Mutating a nanobody against a Chloroflexota glutaredoxin family protein

The target was a glutaredoxin family protein from Chloroflexota, or possibly one domain of it: MGCKCVGNMDIAIYGDQASPEVKEAQAFFERKGVAYDLYLMSQPGILQKMADLSGQTDRPVIVVNDRVFVGFDRAEMESAVSSLVFE

The binder was a nanobody (VHH) with this starting sequence: DVQLVESGGGVVQPGGSLRLSCVASGYTGSPLLTGWYRQAPGKEREKVAHILSGGSTDYADSAKGRFTISRDESKNTVYLQMNSLRPEDTAAYYCRALGRRGPDDYWGQGTLVTVSS

The site combined helical target residues, including K49, D52 and L53, with strand residues such as A12, Y14, D37, Y39 and V63 and the loop residues D10, N65 and D66. Numbering is sequential along each chain and follows no antibody scheme. All structures and binding effects described here were computed, and none was measured at the bench.

At the start, the binder's CDR1 laid L32 against target L53 and V63, and L33 against target D52 and L53. In CDR2, H50 touched target D52 and S53 hydrogen-bonded to target D66. CDR3 formed salt bridges from R96 to target D52 and from R100 to target D10 and D66, while L98 rested on target K49 and the loop's backbone bonded to target K49 and Y39.

The first variant, G102I in CDR3, was predicted to bind much worse than the starting design. The glycine backbone had hydrogen-bonded to target Y39, and with isoleucine the nanobody could not be placed reliably. A branched side chain may have crowded the loop or restricted its shape.

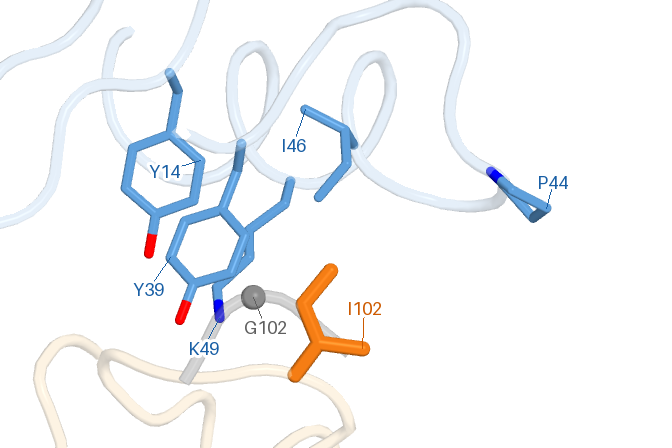
G102I near target Y14, Y39 and K49, with the old residue in gray, the new one in orange and the target in blue. Each close-up shows one of several predicted models, with close polar atoms joined by dashes; the discussion ignores those that don't recur across predictions.

Pairing L33V in CDR1 with L98I in CDR3 gave a large predicted loss. The leucines had covered the helical part of the target, L33 at D52 and L53 and L98 at K49, and no dependable binding mode remained. Branching closer to the backbone may have spoiled the fit, though either mutation could have been responsible.

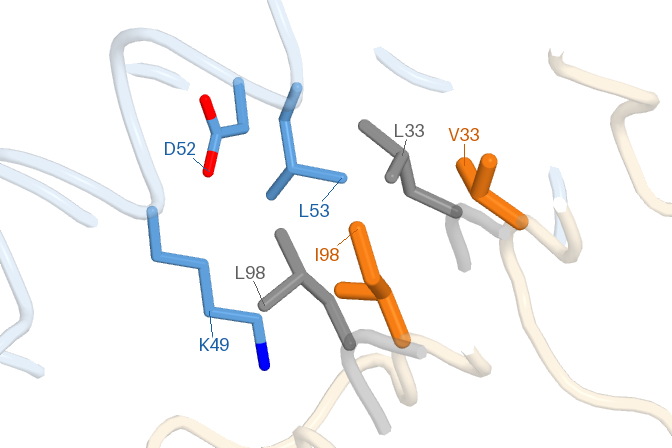
L33V and L98I beside target K49, D52 and L53.

L98Y with R100W, both in CDR3, came out ahead in the prediction and became the parent sequence. Y98 kept the contact with target K49 and also reached target D52, lying against it and forming a hydrogen bond. W100 gave up the arginine's salt bridges and its bond to the target N65 backbone, instead resting on target D10 and A12 and bonding through its backbone to target Y14. Binder L32 also gained contact with target D66, and binder G102 a backbone bond to Y14. Broad aromatic surfaces seemed to suit the site, but the two mutations were not tested separately.

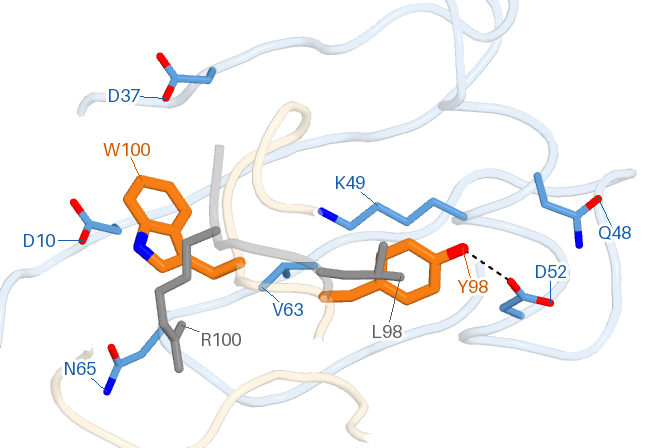
L98Y and R100W among target D10, D37, K49, D52 and N65.

S30R in CDR1 was predicted to be harmless but no improvement, and it was not kept. Serine had only grazed target D66, whereas arginine formed a salt bridge with it. The added charge pair brought no evident advantage in this background.

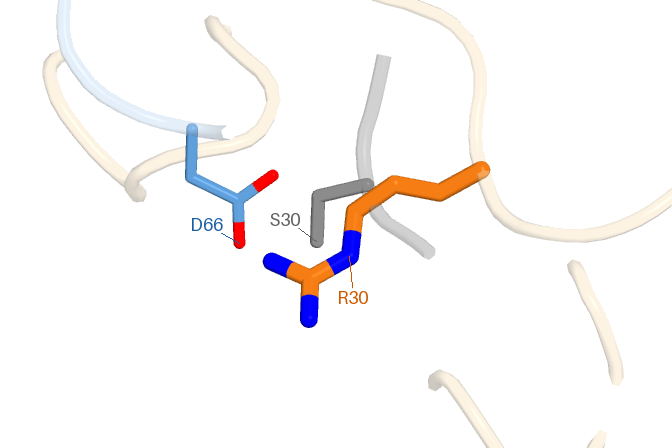
S30R next to target D66.

Y98E underperformed badly in silico. The tyrosine had lain across target K49 and D52 and hydrogen-bonded to the latter, while the glutamate variant had no well-defined position on the target. Losing the ring and bringing a negative charge near D52 probably outweighed any attraction to K49.

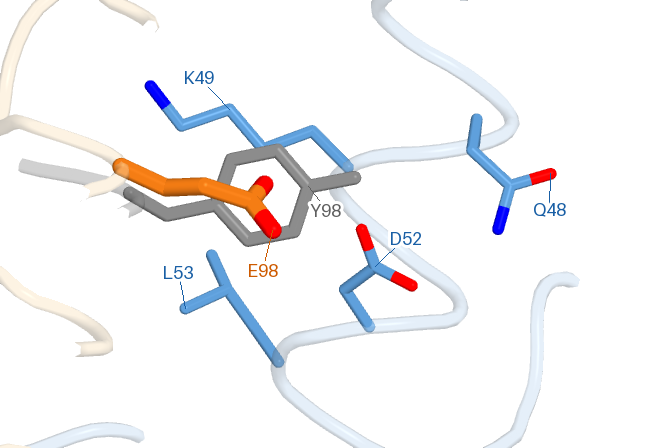
Y98E with target Q48, K49, D52 and L53.

R96D, at the base of CDR3, came out far behind the parent sequence in the prediction. The arginine had formed a salt bridge with target D52, and without it no trustworthy complex emerged. Charge reversal presumably turned attraction into repulsion.

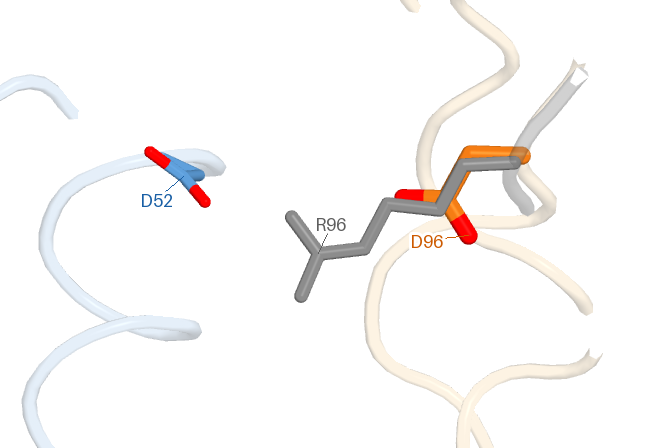
R96D near target D52, with the variant superimposed on the parent's pose.

The CDR1 mutation L33I was predicted to be very harmful. Leucine had fitted against target D52 and L53, and its isomer left the binding mode unresolved. Since the two side chains have the same size and similar hydrophobicity, shape was the likely cause.

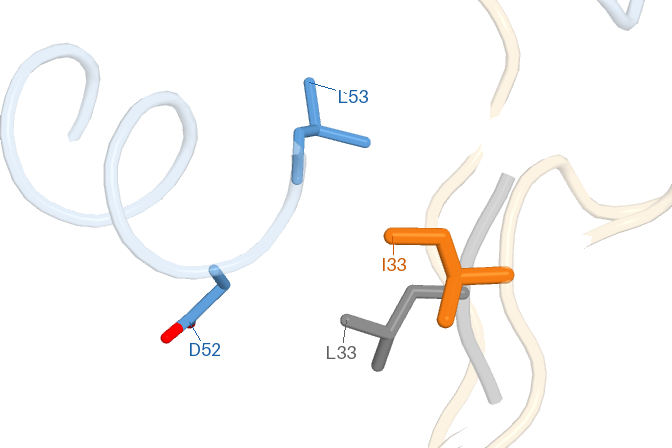
L33I beside target D52 and L53.

With R96E, the nanobody was predicted to bind far worse. The partner for target D52 was again removed, and the placement again became uncertain. Glutamate's extra length did not rescue what aspartate had lost, consistent with a need for positive charge here.

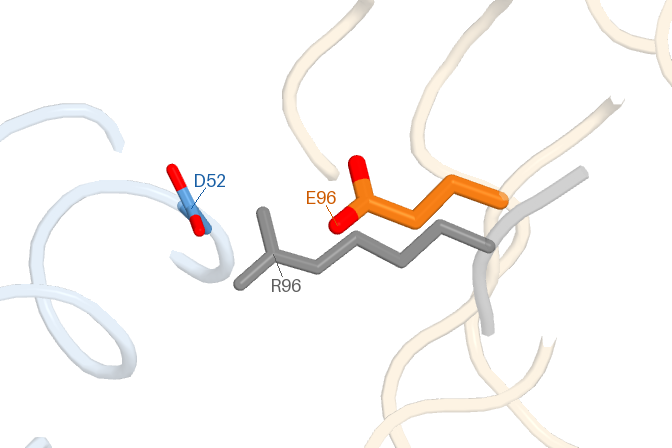
R96E near target D52.

G99Q in CDR3 produced a large predicted loss. Its backbone bond to target K49 survived, and new contacts appeared: binder W100 with target V63, binder P103 with target I46, and a salt bridge from binder R101 to target D37. However, binder L33 lost contact with target D52, and hydrogen bonds from binder S53 to target D66 and from binder R101 to target K49 disappeared. The added side chain may have shifted the nanobody, trading valuable contacts for less useful ones.

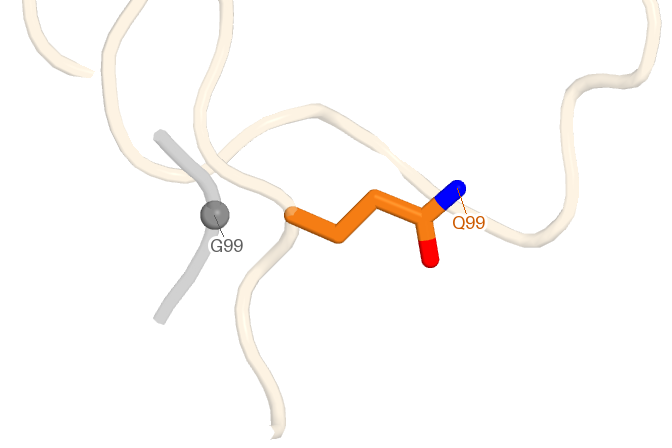
G99Q in the binder's CDR3.

S30R combined with D58N in CDR2 came out about level with the parent sequence in the prediction, and the pair was not carried forward. R30 again formed a salt bridge with target D66, while position 58 had no consistent target contact before or after. Binder G54, W100 and P103 gained contacts with target D66, V63 and G45, respectively, as binder L32, H50 and W100 lost theirs with target D66, D52 and A12. These changes may have roughly cancelled.

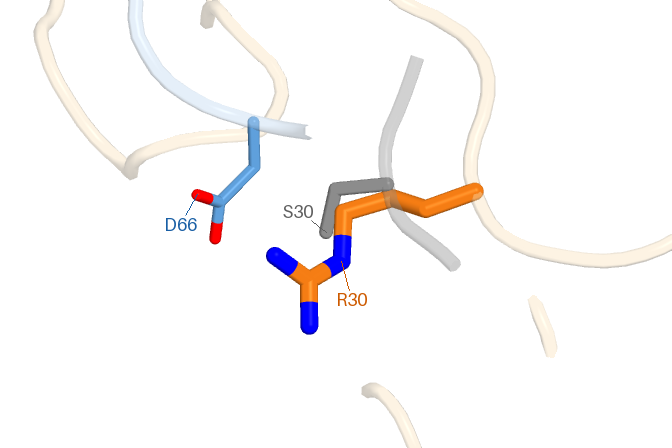
S30R with target D66.

G54E with D58N, both in CDR2, outperformed the parent sequence in silico and replaced it. Neither position held a persistent contact with the target, before or after mutation. Elsewhere, binder W100 reached target D37 and binder R101 settled against target Y39, while binder H50 lost its contact with target D52. Any effect seemed indirect, and the contacts did not explain how it arose.

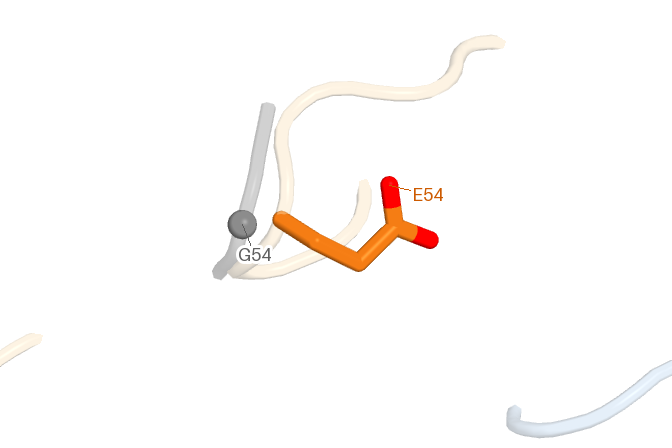
G54E in the binder's CDR2.

L33I, made on this new parent, was again predicted to bind much worse. The leucine had been resting against target D52, and the isoleucine variant could not be positioned with any certainty. The preference for leucine thus held in both backgrounds.

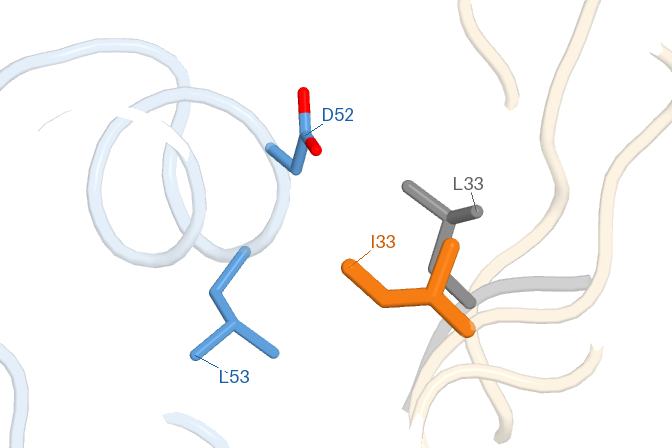
L33I with target D52 and L53.

The CDR3 pair G99D and D104M fell far behind in the prediction. G99 had bonded through its backbone to target K49, which D104 only brushed, and the variant yielded no convincing complex. Loss of the glycine was a plausible cause given G99Q, but D104M may also have contributed.

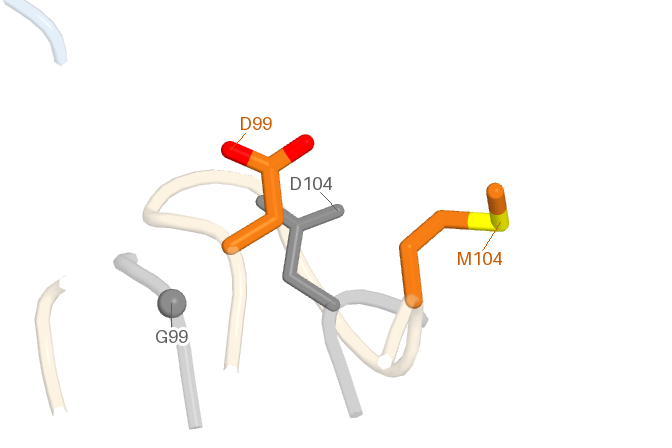
G99D and D104M in the binder's CDR3.

R101W, also in CDR3, was predicted to be strongly harmful. Arginine had lain against target Y39 and made backbone bonds to target Y14 and K49. Tryptophan retained the K49 bond, exchanged the Y39 packing for a hydrogen bond and lost the bond to Y14. The rigid ring may have kept the loop from seating as it had with the flexible arginine.

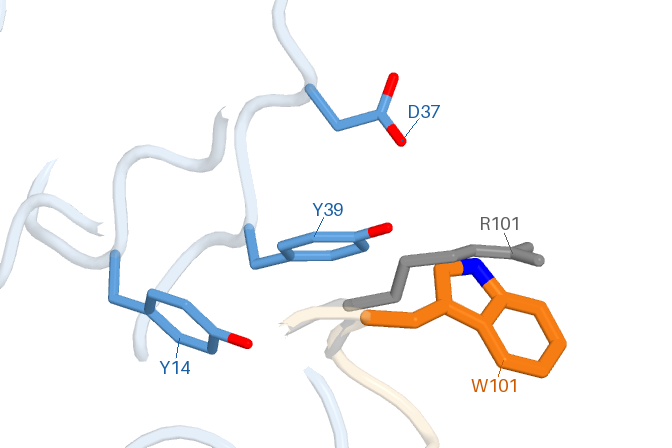
R101W among target Y14, D37 and Y39.

S30R, now on the parent carrying E54 and N58, gave a large predicted gain and was kept. Serine had made a backbone hydrogen bond to target D66, whereas arginine lay along that residue and formed a salt bridge with it. Binder S53 also closed against D66, binder Y98 reached target L53, and binder D104 gained a backbone bond to target K49. The same salt bridge had appeared earlier without benefit, so the wider tightening was the likelier explanation. This variant differed from the earlier S30R and D58N combination only by G54E, suggesting that R30 needed E54 to be useful here.

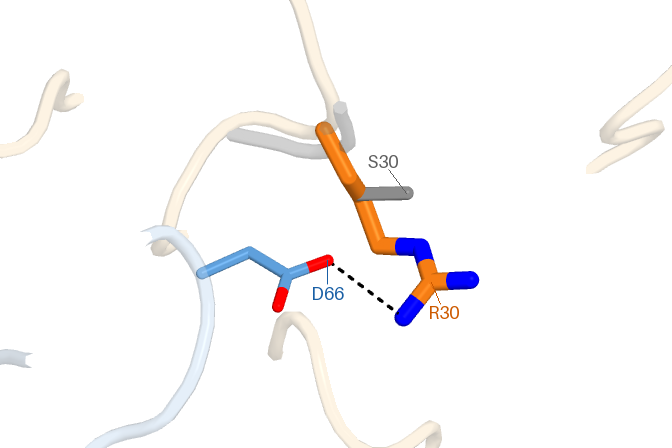
S30R alongside target D66.

H50L in CDR2 with G102D in CDR3 underperformed by a wide margin in silico. H50 had been only marginally in contact with target D52, while G102 had made backbone bonds to target Y14 and K49, and the variant had no reliable placement. The earlier G102I result pointed toward the glycine, although H50L was never tested alone.

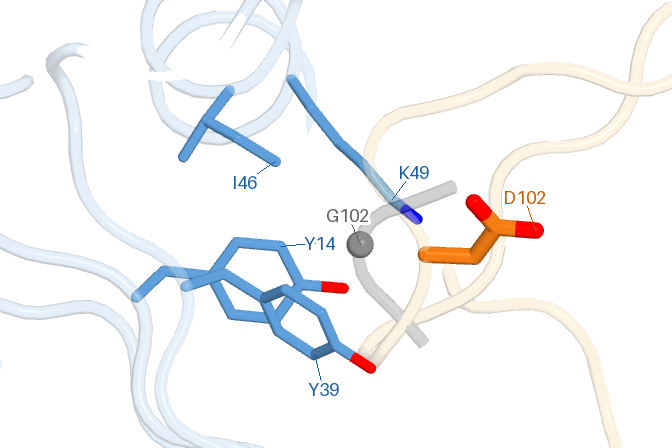
G102D near target Y14, Y39, I46 and K49, with the variant superimposed on the parent's pose.

The best design carried S30R, G54E, D58N, L98Y and R100W, had a confidently modelled interface, and was predicted to bind far better than the start. Its sequence was: DVQLVESGGGVVQPGGSLRLSCVASGYTGRPLLTGWYRQAPGKEREKVAHILSEGSTNYADSAKGRFTISRDESKNTVYLQMNSLRPEDTAAYYCRAYGWRGPDDYWGQGTLVTVSS

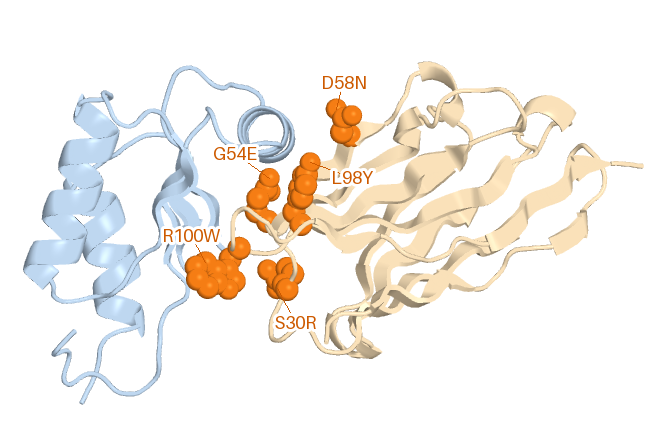
The final complex, with the target in pale blue, the binder in pale orange and the side chains that differ from the start as orange spheres.

Against this target, the predictions favored a binder that gripped the helical patch of K49, D52 and L53 with a leucine at binder position 33, a positively charged arginine at 96 and a hydrogen-bonding tyrosine at 98. That tyrosine came together with a tryptophan at 100, which finally covered target D10, I11, A12 and D37. Glycines at 99 and 102 and an arginine at 101 appeared to let the CDR3 backbone bond to target Y14 and K49. Binder L32 supplied hydrophobic contact with target L53, V63 and V68, while target D66 was met by binder S53 and an arginine at 30, the latter favored only alongside E54 and N58. The predictions disfavored acidic residues at 96 or 98 near target D52, beta-branched residues at 33, tryptophan at 101, and the side chains tried in place of the glycines at 99 and 102.